Side-chain substitutions in a minibinder against a bacterial multi-ubiquitin domain-containing protein

The target, a bacterial multi-ubiquitin domain-containing protein, is represented by the sequence: MKDKPTELRPSVAFTIDGRDYETRERRQPAADLLRLAGVDPALYDLGELRGQRPEPARYADDDVVQIHPGARFVTIRQNADVA

The starting design is a 63-residue minibinder: SAEKELEAILAAIGKVPIEEAIELYQEATQIDYNLTHRGRATERAIRTYDQIFYILIRRLAAQ

This is the structural model for those sequences.
Amino acid sequence: MKDKPTELRPSVAFTIDGRDYETRERRQPAADLLRLAGVDPALYDLGELRGQRPEPARYADDDVVQIHPGARFVTIRQNADVA
Amino acid sequence: SAEKELEAILAAIGKVPIEEAIELYQEATQIDYNLTHRGRATERAIRTYDQIFYILIRRLAAQ
């Protein structure tokens, strides 16, 4: 990797279900984060832990997520009887 | 059995260090995913998985 061309967009570190990830793309659809974590967006929703609250904030799959350093995401199983 | 594996994870996930809890949750997610895609997910397995998830998110939030 060349040292200089990527310095303007450093990677941002975050977690999904407690596991470490990084990305240079700080704005991504929630579905892309679910796929990165290895789960099917049709079966799981992306959530985000904010502060000390135990209830995660939920995203729709096509919501664009702002990934801040240290952001803590979780994968939430959708209700099987939704329809 | 998958239900026995999920129940063992549930019994352990609140008691182990957080790094192990994260690994146990990944195992639980794999089991849940496989059951769901094979059409074999039971109400009991789904509830056990939800309990495992609930414990994990409370532990993660507390960090």

The site combines strand and loop residues of the target. Binder helix 2 runs from target Asp17, Gly18 and Arg19 to Tyr44 and Arg77, while helix 3 meets Arg77, the nonpolar Val74 and Ile76, and the Asp17 loop. All structures and binding effects described here are computed, and none has been measured. Each mutant is compared with the template, the best design up to that point, and substitutions always refer to the binder.

1. Taken on its own, Leu60Lys appears to disfavor binding strongly in the prediction. Leu60, in binder helix 3, rests against target Asp17 and Gly18 and hydrogen-bonds through its backbone to target Arg72. The mutant has no reliable modelled pose, suggesting that a positive charge near Asp17 cannot replace leucine's packing.

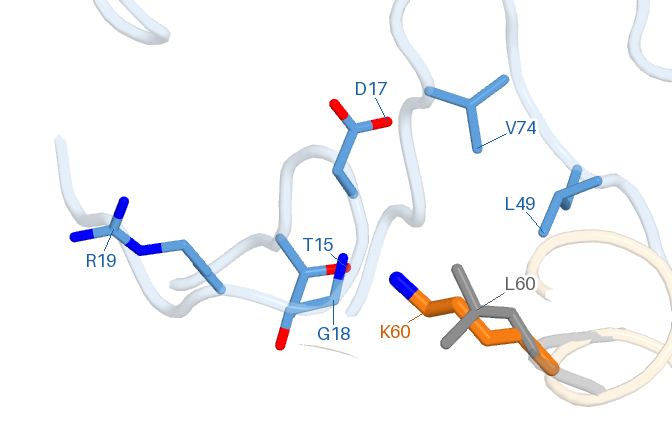
Leu60Lys overlaid on the template pose near target Asp17, Gly18, Leu49 and Val74, with the old side chain gray, the new one orange and target residues blue. These views use one predicted model apiece and draw its polar contacts as dashes; the discussion ignores those that don't recur across predictions.

2. The Leu56Ile/Leu60Ser mutant, built from the same template, is predicted to be much the weaker binder. In helix 3, Leu56 only grazes target Asp17, whereas Leu60 packs against that loop. No dependable pose emerges. Shortening binder residue 60 to a polar serine is a plausible cause, but the two substitutions cannot be separated.

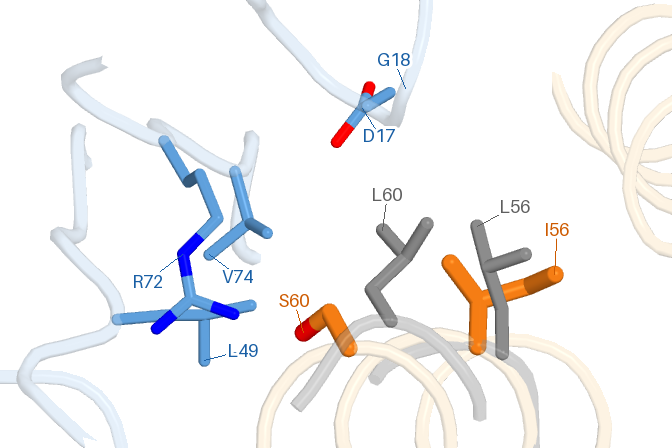
Leu56Ile/Leu60Ser overlaid on the template pose near target Asp17, Gly18, Leu49, Arg72 and Val74.

3. If Leu56Phe is introduced, the template is expected to be outperformed by a wide margin. Phenylalanine packs against target Asp17, which leucine scarcely reaches, so the larger ring probably fills a gap. Elsewhere, binder Thr29 gains contact with target Tyr44, and binder Phe53 leaves target Val74. This mutant becomes the template.

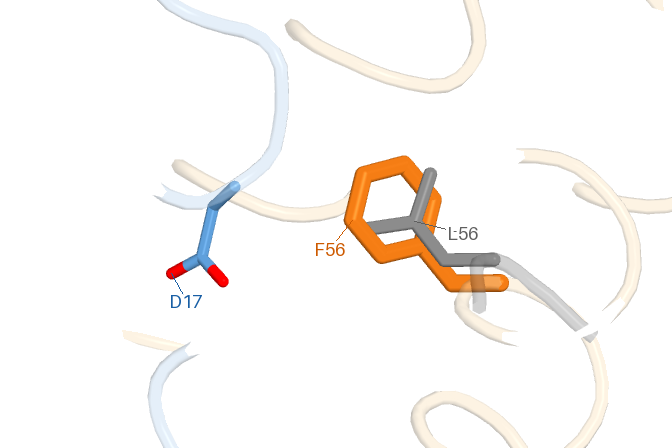
Leu56Phe beside target Asp17.

4. Following Asp50Gln/Ile57Tyr, the complex shows impaired predicted binding. In helix 3, residue 50 exchanges a marginal contact with target Arg77 for a hydrogen bond to Asn79. Binder Ile57 touches target Pro56, while tyrosine also reaches Leu49, Glu55, Val74 and the Pro54 backbone. Despite further gains elsewhere, binder Thr29 and Leu60 lose target Tyr44 and Leu49, respectively. The added contacts may not repay those displaced, and neither substitution is kept.

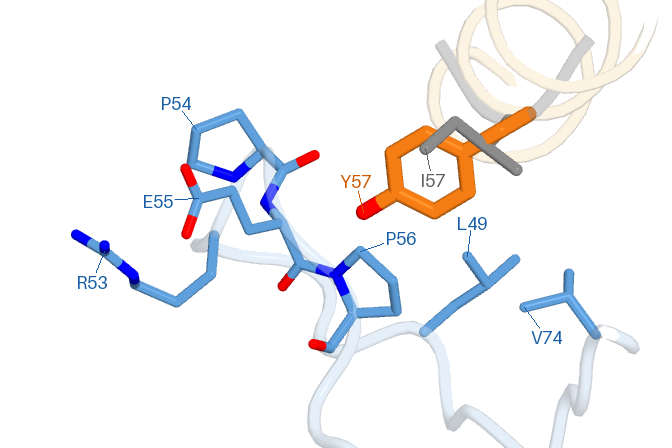
Ile57Tyr among target Leu49, Pro54, Glu55, Pro56 and Val74.

5. By itself, Tyr25Arg appears to weaken modelled binding greatly. Tyr25, in binder helix 2, lies against target Asp17 and hydrogen-bonds to the backbone of target Thr75. Arginine keeps the bond but loses the packing, which suggests that a ring against Asp17 is worth more than a complementary charge.

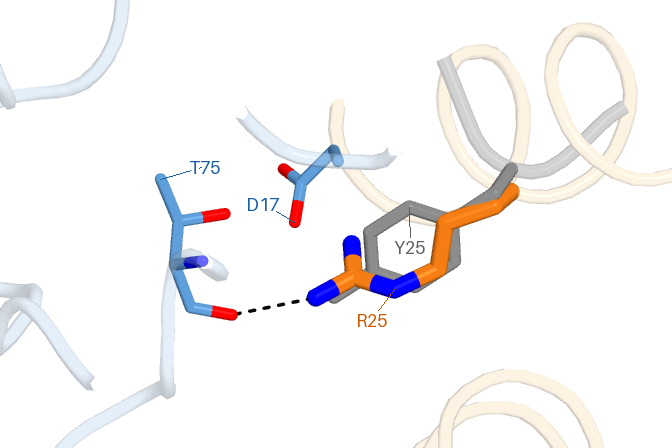
Tyr25Arg with target Asp17 and Thr75.

6. Built from the template, the Gln26Leu mutant is computed to be a far weaker binder. Gln26, in binder helix 2, both hydrogen-bonds to and lies along target Arg19. Leucine cannot form that bond and has a different shape, but without a trustworthy pose the cause remains open.

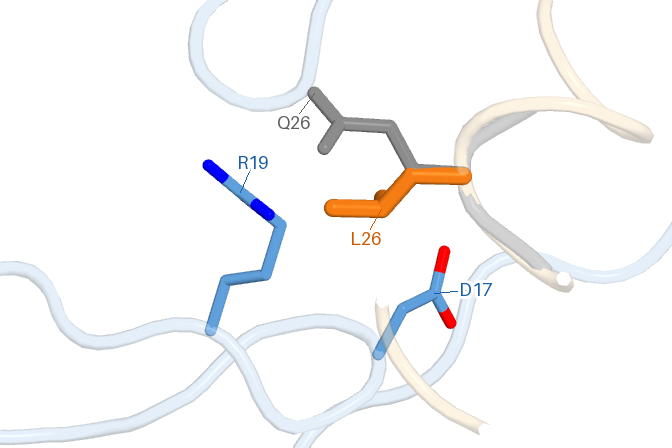
Gln26Leu overlaid on the template pose near target Asp17 and Arg19.

7. With Tyr25His in place, the template is predicted to be outperformed. Histidine keeps the packing against target Asp17 and gives up the hydrogen bond to target Thr75, the reverse of arginine's trade. The ring contact thus seems the more important, although the contacts do not explain why the smaller ring does better. His25 is carried forward.

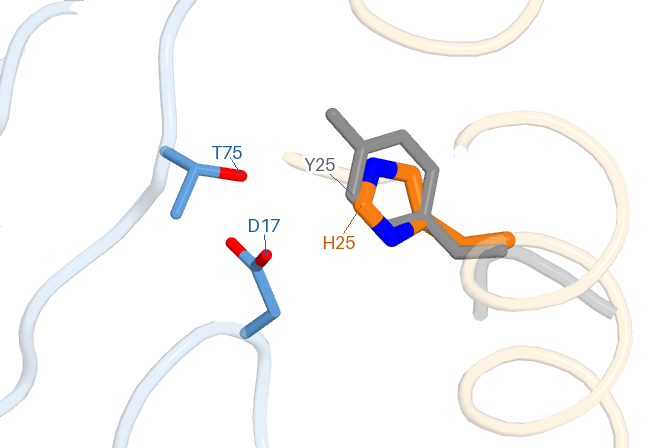
Tyr25His with target Asp17 and Thr75.

8. After Tyr33Met, the modelled complex shows severely impaired binding. Tyr33, in binder helix 2, covers target Asp40, Leu43 and Tyr44, and the mutant cannot be placed with confidence. In this template, a flexible chain seems unable to stand in for the broad ring.

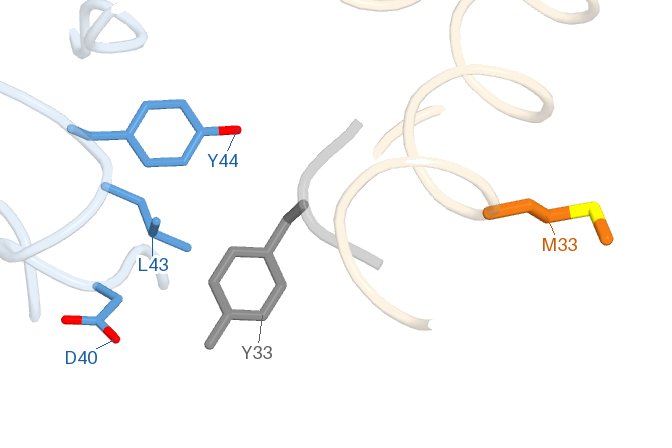
Tyr33Met overlaid on the template pose near target Asp40, Leu43 and Tyr44.

9. Taken alone, Glu23Asp is predicted to disfavor binding strongly. Glu23, in binder helix 2, forms a salt bridge with target Arg19, whereas the mutant has no reliable pose. Aspartate retains the charge but is one methylene shorter, so it may fail to reach the arginine.

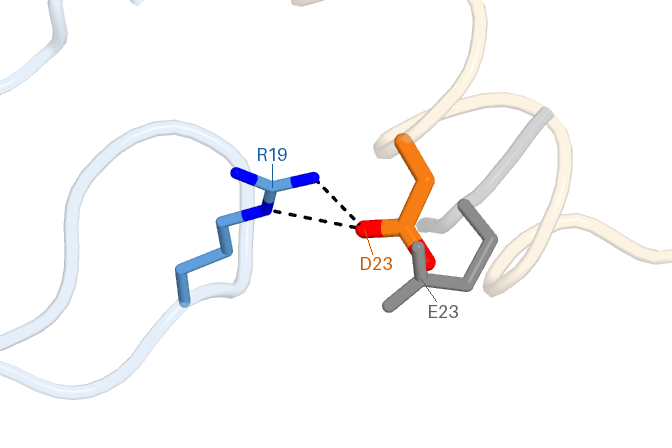
Glu23Asp beside target Arg19.

10. The Leu60Asp mutant is expected to bind far more weakly than the template. Binder Leu60 here contacts target Asp17 and Leu49, with its backbone bonded to target Arg72. No convincing pose is found with aspartate, which would remove nonpolar surface and probably be repelled by Asp17.

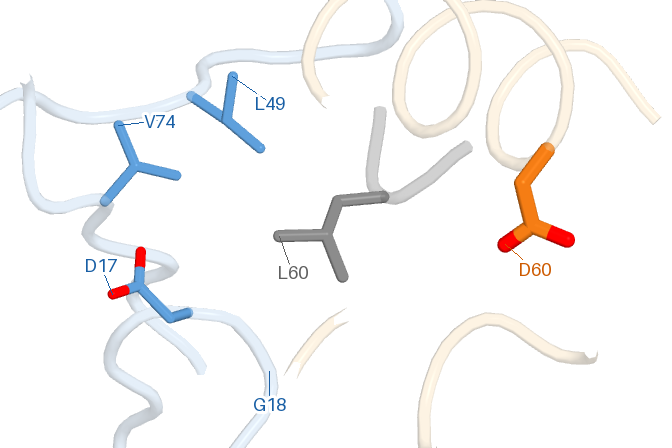
Leu60Asp overlaid on the template pose near target Asp17, Gly18, Leu49 and Val74.

11. If Glu27Arg is made, the template is roughly matched in predicted binding. Neither side chain at this helix 2 position holds a steady target contact, which probably explains why charge reversal is tolerated. Binder Arg58 gains contact with target Pro54 as binder Ile57 loses target Pro56. The template is retained.

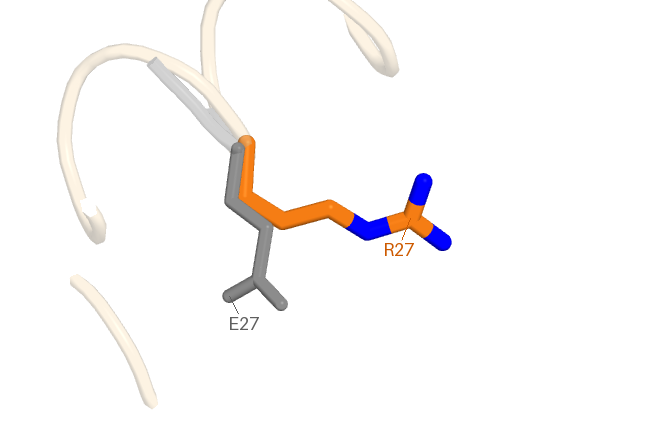
Glu27Arg, with no target residue close enough to be drawn.

12. Following Arg58Lys, computed binding is essentially unchanged. Both residues, in binder helix 3, are positively charged and merely brush target Pro54. Binder Asp32 and Ile57 lose packing against target Arg77 and Leu49, respectively, at no evident cost. The template keeps Arg58.

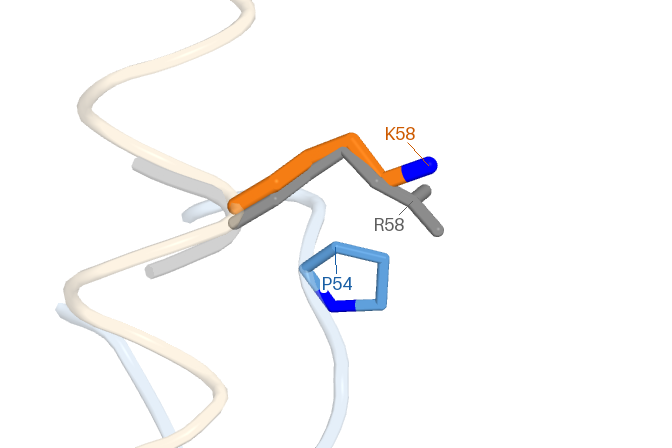
Arg58Lys beside target Pro54.

13. On its own, Leu60Thr appears to reduce predicted binding sharply. The mutant lacks a credible pose, and the short, β-branched threonine probably cannot span target Asp17 and Leu49 as leucine does. Every replacement so far at binder position 60 is more polar and fares badly, consistent with a need for nonpolar packing.

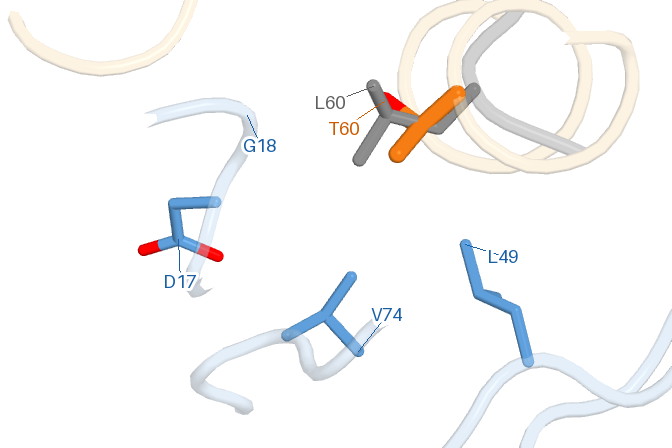
Leu60Thr overlaid on the template pose near target Asp17, Gly18, Leu49 and Val74.

14. The Tyr33Met/Ile46Val mutant, built from the template, is predicted to be the stronger binder. Met33 keeps contact with target Asp40 and Tyr44, trades Leu43 for Val39, and hydrogen-bonds through its backbone to Tyr44. Val46, in binder helix 3, preserves isoleucine's backbone bond to target Arg77. New hydrogen bonds join the binder's Thr29 backbone, Gln30 and His37 to the target's Tyr44, Gly38 backbone and Asp40, respectively. Since Tyr33Met alone fares badly in the same template, the smaller valine may let helix 2 settle differently, although Ile46Val alone is untested. Both substitutions are carried forward.

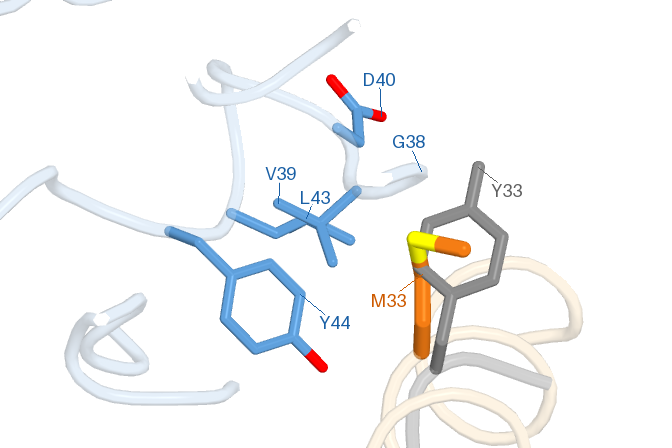
Tyr33Met among target Gly38, Val39, Asp40, Leu43 and Tyr44.

15. Taken on its own, Gln26Ile appears about neutral for modelled binding. Isoleucine still lies against target Arg19 but loses the hydrogen bond, and binder Ile22 loses its own contact with Arg19. The bond therefore seems dispensable here, and leucine's poor result may reflect its shape or the earlier template. Gln26 stays.

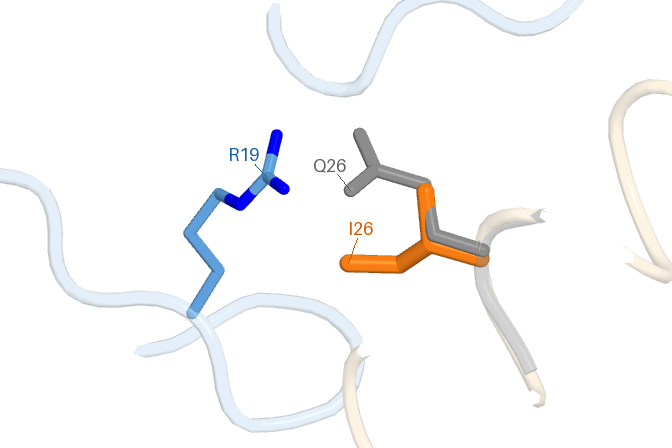
Gln26Ile beside target Arg19.

16. If Val46Gln is introduced, the template is expected to be approximately matched. Glutamine packs against target Arg77 in place of valine's backbone hydrogen bond. The backbone bond between binder Ala41 and target Ala83 disappears, as does the contact of binder Arg58 with target Pro54. The gain may offset these losses, and the template is unchanged.

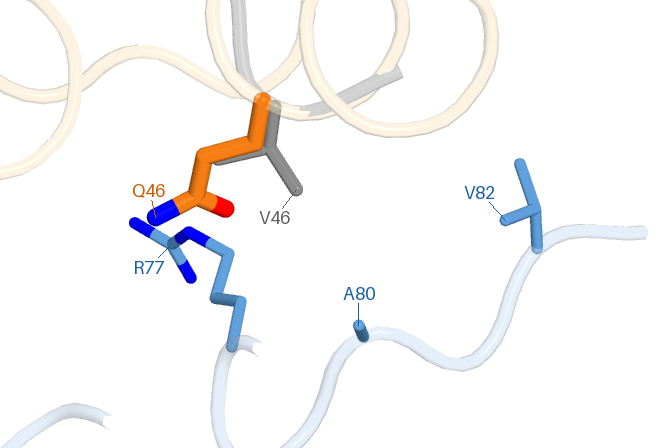
Val46Gln with target Arg77, Ala80 and Val82.

The best design overall is mutant 14, which carries Tyr25His/Tyr33Met/Ile46Val/Leu56Phe, has a confidently modelled interface and is predicted to bind far better than the start: SAEKELEAILAAIGKVPIEEAIELHQEATQIDMNLTHRGRATERAVRTYDQIFYIFIRRLAAQ

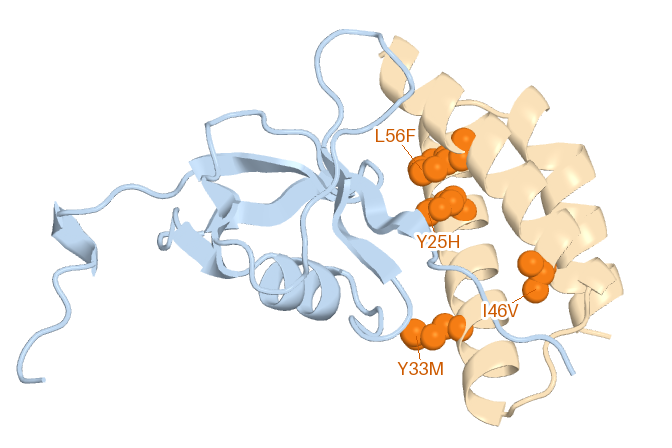
The final complex, with the target pale blue, the binder pale orange and side chains that differ from the start as orange spheres.

The predictions favor a binder that surrounds target Asp17 with packing side chains: histidine at 25, phenylalanine at 56 and leucine at 60. Target Arg19 is best met by glutamate at 23, with glutamine or isoleucine at 26. Around target Val39, Asp40 and Tyr44, methionine at 33 is favored alongside valine or glutamine at 46, but not isoleucine. In the final model, binder Asp32 and Asp50 also form salt bridges with target Arg77, while binder Phe53 and Ile57 cover the target's nonpolar Ile76, Leu49 and Val74. Binder positions 27 and 58 tolerate the substitutions tried. The predictions argue against polar or charged residues at 60, arginine at 25, aspartate at 23, leucine at 26 and the Asp50Gln/Ile57Tyr pair.